Q: The target is acetolactate synthase from Sporolactobacillus, possibly just one domain, and the binder is a nanobody.

Target sequence: MLRTIVATVSSGSNVLIRMTALMAKSAIRIESLHMQRSNTQENISRISMLVDVENERQTARYVNQLDRLVDVISVADMT

Starting nanobody: QVQLVESGGGLVQAGGSLRLSCAASGNISGNYLMGWYRQTPGSQRELVATIIMSPRYDAGNTNYVDSVKGRFTISGDNAKNTVYLQMSSLKPEDTAVYYCNLWRDDLAADRIYNYWGQGTQVTVSS

Modelled complex:
């Protein structure tokens, strides 16, 4: 099933590495990823991910793991 | 509602040091960005430094404008919701009003929190 996950993050290569490593550990398939720097908050980016998951529990678990990352300001399933 | 209380500004000679503090009162659920901006008359407010604050972890990544790297250090005490700016090797061009900022884009709540302090004057004399 396809879900849209959106995150507001501190900009940097380390946050993407951590997010994708968590996907790999959770066996979540990424379908697309879009990252755009904020035009109003320096060093902040919005990441939008379309992911293919088996069920809603898998999505919720991944969102909770992302929310625990220090560089993630907020994250939500916005399907 | 969050309130920001700044302290530590003043007059100092070039080469001197100052430490600014900003305490946030109120509850912020989740991680948030705190930082310092500065403004001189006739100019736009300029970013100085930011730090990620967290109720769950030690203070996160920092960021600095190039003109203060190696001279200024931002740090946080997450338990007190307080951010500090240690300013060293101060120059006359660092003279400005320094503002504390707290920002959070809470996606689940569809809300933006954006709070500013009243500003504290830093004056660096030759």

How does it sit?

A: Structures and outcomes here are computed rather than measured, and each verdict on binding comes from a predicted score for the interface. Numbering is sequential along each chain, without an antibody scheme.

CDR3 lies against the target's strands, with Trp103 on target Thr8, Gln41 and Ile44, Asp105 forming a salt bridge to target Arg46, and Leu107 beside target Val6. In CDR2, Arg56 and Tyr57 reach the target's helical Asp67 and Arg68. In CDR1, Asn31 hydrogen-bonds to the backbone of the target's Leu69 to Val72 loop.

Q: What do I52Q, D105S and L107F do together?

A: The variant ranks far lower than the start and has no reliable pose. Ile52 rests on target Ser10 and Val70, Asp105 pairs with target Arg46, and Leu107 lies against target Val6, Ala7 and Met78. Losing a charge while reshaping nonpolar contacts may be too much, but the effects cannot be separated.

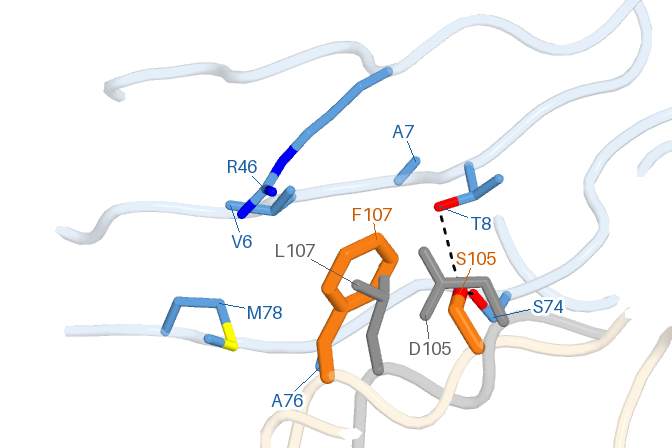
L107F and D105S near target Val6, Thr8 and Arg46, with old side chains gray, new ones orange and target residues blue. In every panel, a dashed line is a polar contact in that particular model; the text goes by what most predictions agree on, which may be fewer bonds.

Q: And D105H with L107F?

A: This is predicted to bind far worse, again without a dependable pose. Histidine lacks the negative charge that suits target Arg46, and phenylalanine may crowd the strand surface that leucine covers.

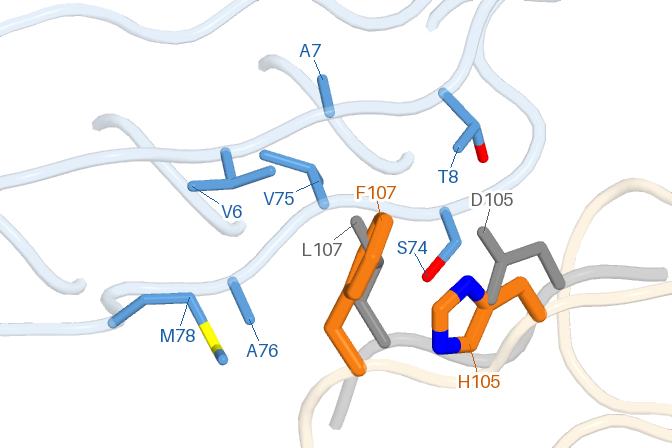
L107F and D105H beside target Val6, Thr8 and Ser74.

Q: What about I52S and S54N in CDR2?

A: The pair ranks higher and becomes the running best. Ser52 keeps isoleucine's contact with target Val70 and adds hydrogen bonds to target Ser10 and Asp71, so a small hydroxyl seems to suit this partly polar spot. Asn54 settles against that valine, which serine only grazed, though Tyr57 loses target Arg68. Either substitution could supply the gain.

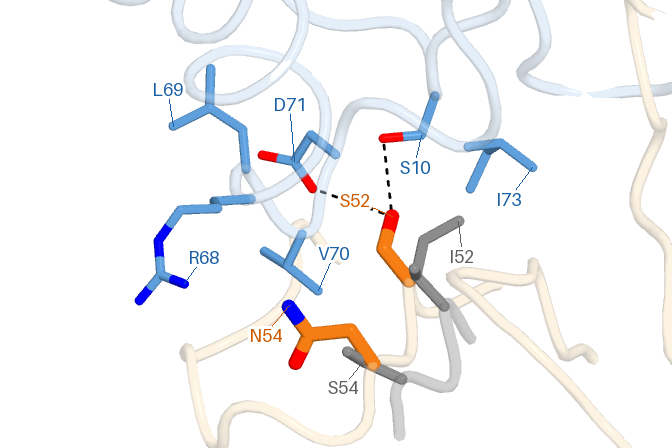
I52S and S54N near target Ser10, Val70 and Asp71.

Q: How do N31Y, L33E and L107N fare?

A: They are expected to reduce affinity sharply, and no pose is trustworthy. In the running best, Asn31 bonds to the backbone of target Leu69 and Val72, which a bulky ring might not manage. The leucines cover target Ile44, Val6 and Val75, probably poor partners for polar replacements.

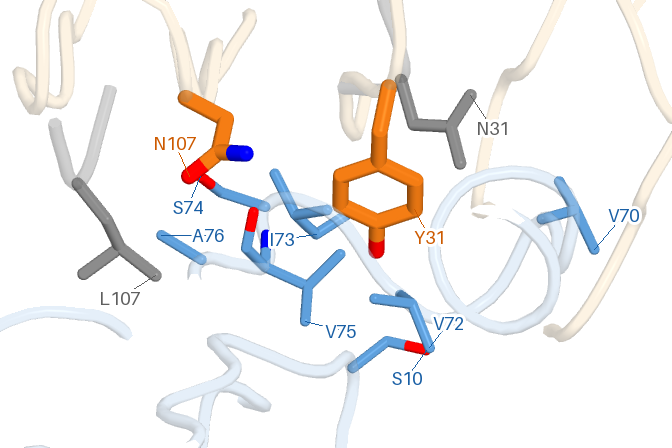
L107N and N31Y, laid onto the earlier pose, near target Val72, Ile73 and Val75.

Q: What happens with R56T and R104H?

A: The result is far inferior by the score. Arg56 bonds to the backbone of target Asp67 and leans on target Arg68, whereas threonine, perhaps too short, makes no lasting contact. His104 only brushes target Ile73, as arginine did.

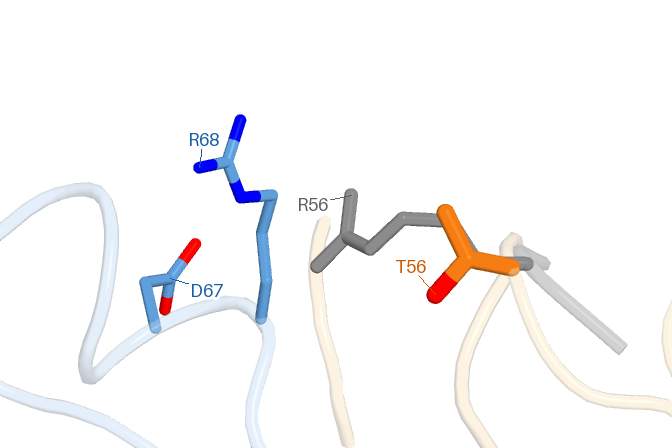
R56T beside target Asp67 and Arg68.

Q: And Y32N with D106T?

A: These are predicted to destabilize the complex greatly, leaving its pose uncertain. Tyr32 only skims target Ile73, and Asp106 target Ser74, so the contacts do not explain it.

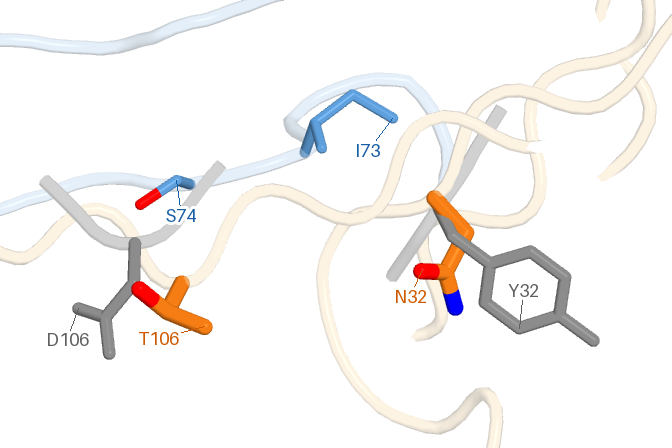
Y32N and D106T, laid onto the earlier pose, by target Ile73 and Ser74.

Q: How does S52I combine with R56Y?

A: It ranks far below the running best. Ile52 touches target Ser10 but has no hydroxyl to bond with it or with target Asp71. Tyr56 does not keep arginine's hold on the target helix, and Asn54 leaves target Val70.

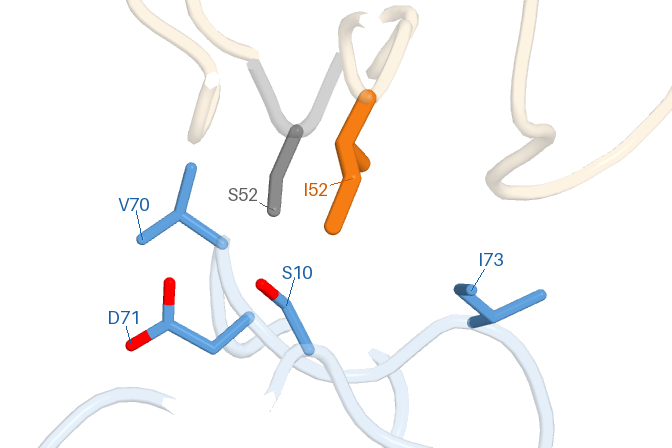
S52I near target Ser10, Val70 and Asp71.

Q: What of T50A, D58S and L107M?

A: The prediction is much worse binding. Ala50 cannot make threonine's hydrogen bond to target Asn43, and Ser58 gives up aspartate's contact with target Val70. Met107 touches the same residues as leucine, which hints that the cost lies in CDR2.

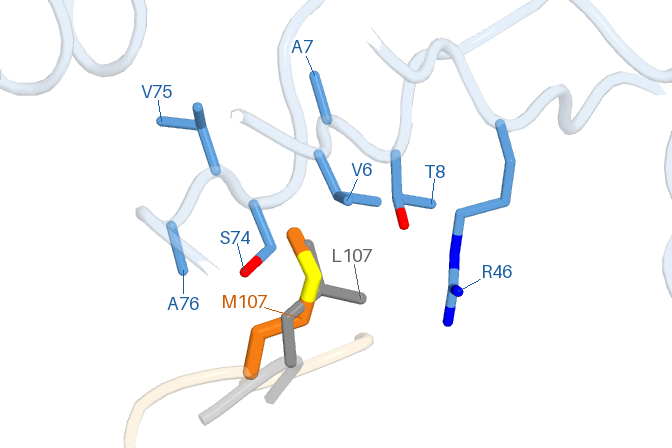
L107M among target Val6, Ala7, Ser74 and Val75.

Q: And R56Y with R104K?

A: This variant is superior by the score, and both substitutions carry forward. Tyr56 rests on target Arg68, though the bond to target Asp67 goes. Lys104 lies against target Ile73 and bonds to its backbone, where arginine had only slight contact. Elsewhere, Tyr37 bonds to target Gln41, and Asp105 trades a bond to target Thr8 for a backbone bond to target Ser74. R56Y fared badly alongside S52I, so its effect may depend on its partners.

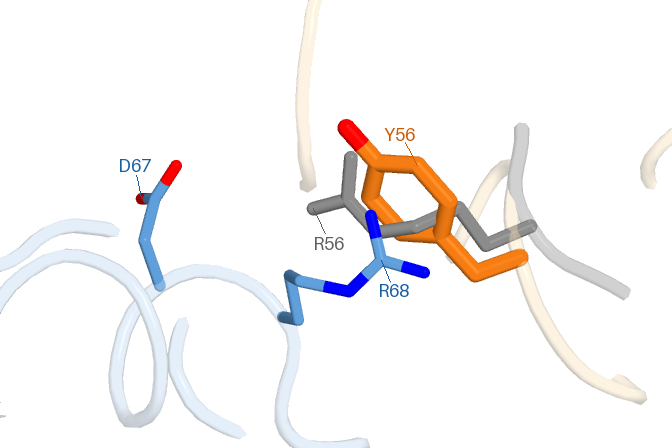
R56Y next to target Asp67 and Arg68.

Q: What comes of M53R, Y56R and W103F?

A: They are predicted to stabilize the complex, giving a new running best. Arg56 regains the backbone bond to target Asp67 and forms a salt bridge with it, plausibly outweighing the nearby positive charge of target Arg68. Phe103 stays on target Gln41, Ile44 and Ile73, but loses tryptophan's contact with target Thr8 and its hydrogen bond to the glutamine. Neither residue at 53 holds the target steadily.

Meanwhile, Asn31 gains a bond to target Asp67, and Ser52 switches from target Asp71 to the backbone of target Val70. No single substitution can be credited.

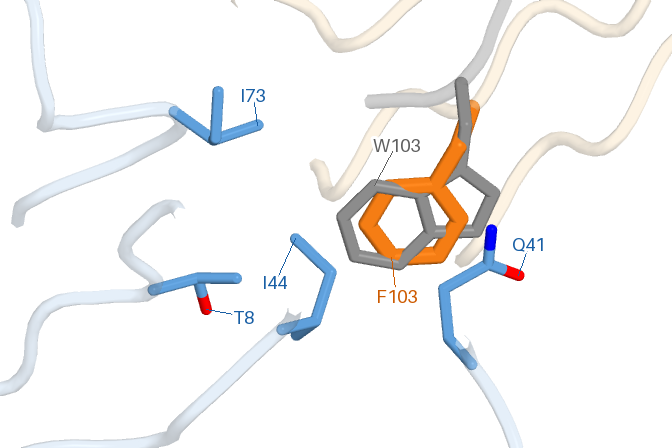
W103F among target Thr8, Gln41, Ile44 and Ile73.

Q: How about L33M and D105T?

A: Affinity is expected to fall steeply. Met33 keeps target Ile44 but loses target Ile73. Thr105 hardly reaches target Thr8 and Ser74, both hydrogen-bonded by aspartate, and being neutral it cannot form the salt bridge to target Arg46.

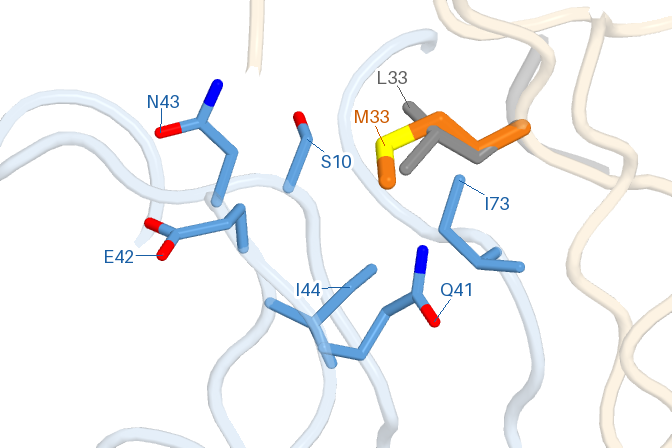
L33M near target Ile44 and Ile73.

Q: And S52E with F103L?

A: The pair ranks much lower, with no credible pose. Glutamate would put a longer, negative side chain near target Asp71, where serine bonds to the neighboring backbone. Leucine may cover target Ile44 and Ile73 less well than a ring.

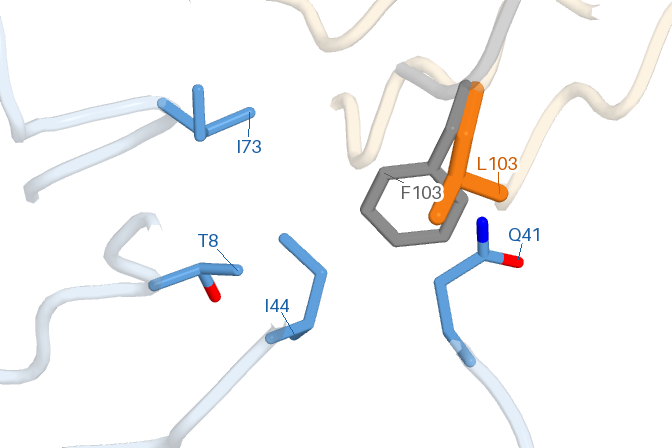
F103L, laid onto the earlier pose, near target Gln41, Ile44 and Ile73.

Q: What do N31E and Y57I do?

A: They are predicted to bind far worse, and the placement is unreliable. Asn31 bonds to target Asp67 and the backbone of target Val72. Glutamate has no amide to donate such bonds and could repel the aspartate. Tyr57's bond to the backbone of target Arg68 is also at risk.

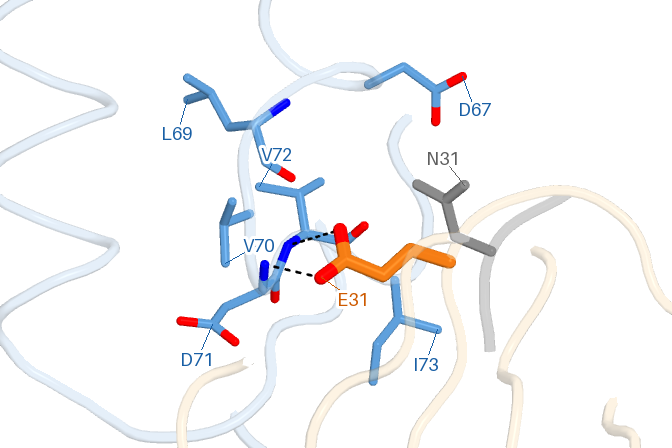
N31E near target Asp67, Asp71 and Val72.

Q: What about N54M with D105Q?

A: By the score this is greatly inferior, and the binder shifts. Met54 loses asparagine's bond to the backbone of target Asp67. Gln105 bonds to target Ser48 instead of engaging target Thr8, Arg46 and Ser74, suggesting that an amide is a poor stand-in for the acid.

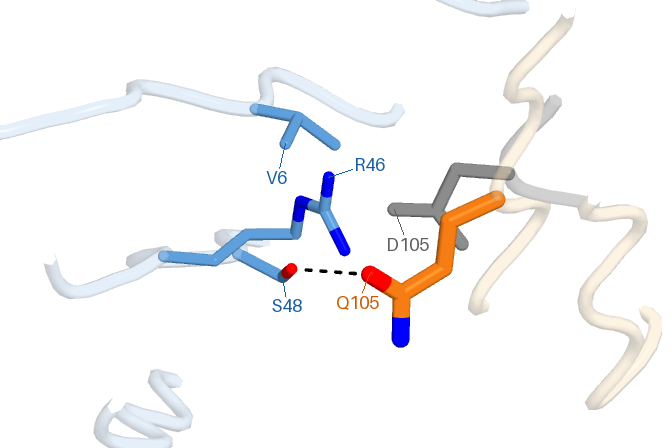
D105Q near target Val6, Arg46 and Ser48, with the old binder laid onto the new pose.

Q: And Y32L with L33R?

A: The complex is predicted to be strongly destabilized, and the pose moves. Leu33 spans target Ile44 and Ile73, whereas arginine only brushes the latter, perhaps because its charge suits that nonpolar patch poorly. Leu32 loses tyrosine's faint contact with target Ile73.

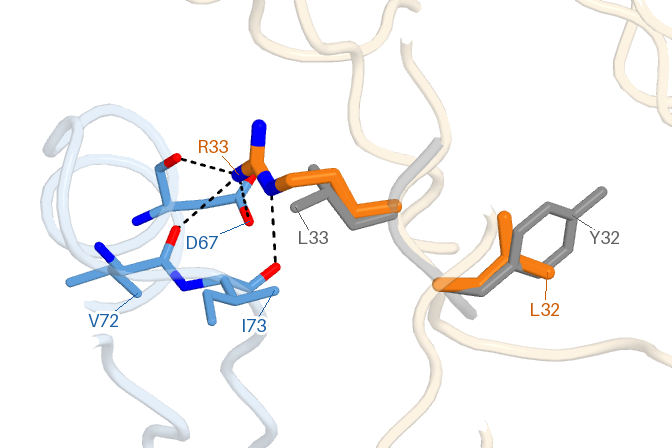
L33R and Y32L near target Val72 and Ile73, with the old binder laid onto the new pose.

Q: How do S52I and R56W compare with the running best?

A: They rank far lower. Ile52 touches target Ser10, Val70 and Asp71 but forfeits serine's hydrogen bond. Trp56 lies on target Arg68 without bonding to target Asp67. The added bulk apparently does not repay the lost polar contacts.

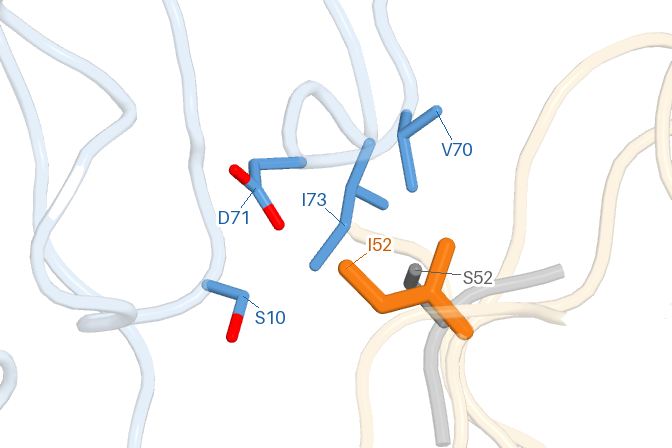
S52I among target Ser10, Val70 and Asp71.

Q: What is the effect of A59T and D105R?

A: A large drop in affinity is expected. Position 59 stays marginal to target Val70. Arg105 keeps the backbone bond to target Ser74, but loses the bond to target Thr8 and the salt bridge to target Arg46. The charge reversal is the likelier cause.

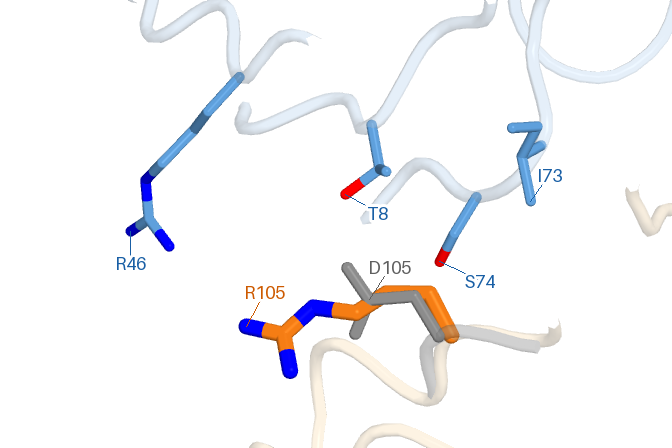
D105R near target Thr8, Arg46 and Ser74.

Q: And N31L with N54Y?

A: Binding is predicted to be much worse, with no convincing pose. Both asparagines bond to the backbone of target Asp67, and Asn31 also to its side chain. Leucine has no polar group for this, and tyrosine is probably too large to copy the geometry.

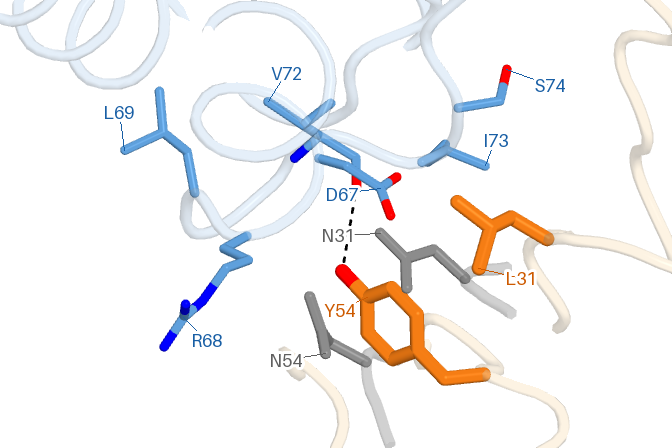
N31L and N54Y near target Asp67, Arg68 and Val72.

Q: What about Y32F and R56K?

A: The variant ranks far lower. Phe32 grazes target Ile73 just as tyrosine does. Lys56 keeps the charge but has no steady hold on target Asp67 or Arg68, so arginine's reach and broad hydrogen-bonding head may matter. Asn31 also loses its bond to that aspartate's side chain.

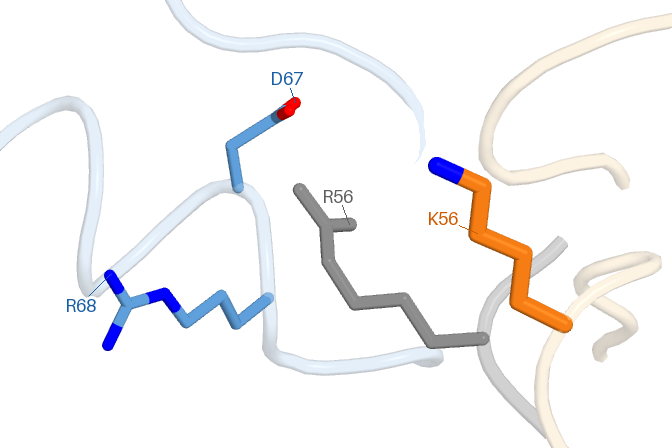
R56K beside target Asp67 and Arg68.

Q: Which design is best overall?

A: The one carrying I52S, M53R, S54N, W103F and R104K, with Arg56 as at the start. It ranks far higher than the starting nanobody, and its interface is confidently predicted.

Final sequence: QVQLVESGGGLVQAGGSLRLSCAASGNISGNYLMGWYRQTPGSQRELVATISRNPRYDAGNTNYVDSVKGRFTISGDNAKNTVYLQMSSLKPEDTAVYYCNLFKDDLAADRIYNYWGQGTQVTVSS

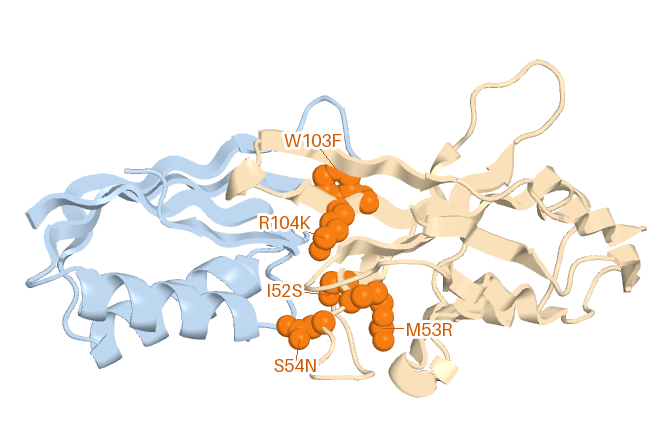
The final complex, with the target pale blue, the binder pale orange and side chains that differ from the start as orange spheres.

Q: What does this target want from a binder?

A: Along the target's strands, the predictions favor Asp105 facing target Thr8 and Arg46. They also favor nonpolar cover, with Leu33 and an aromatic residue at 103 over target Ile44 and Ile73, and Leu107 on target Val6 and Val75.

Around the target's helix and adjoining loop, they favor compact hydrogen-bonding side chains: Asn31 and Asn54 toward target Asp67, and Ser52 toward target Val70. Arg56 adds a salt bridge to that aspartate, though tyrosine can serve there in some combinations.

They disfavor removing the negative charge at 105, putting charge at 33, and placing bulky or acidic residues at 31 and 52. Because every substitution comes with others, these position-by-position preferences remain inferences.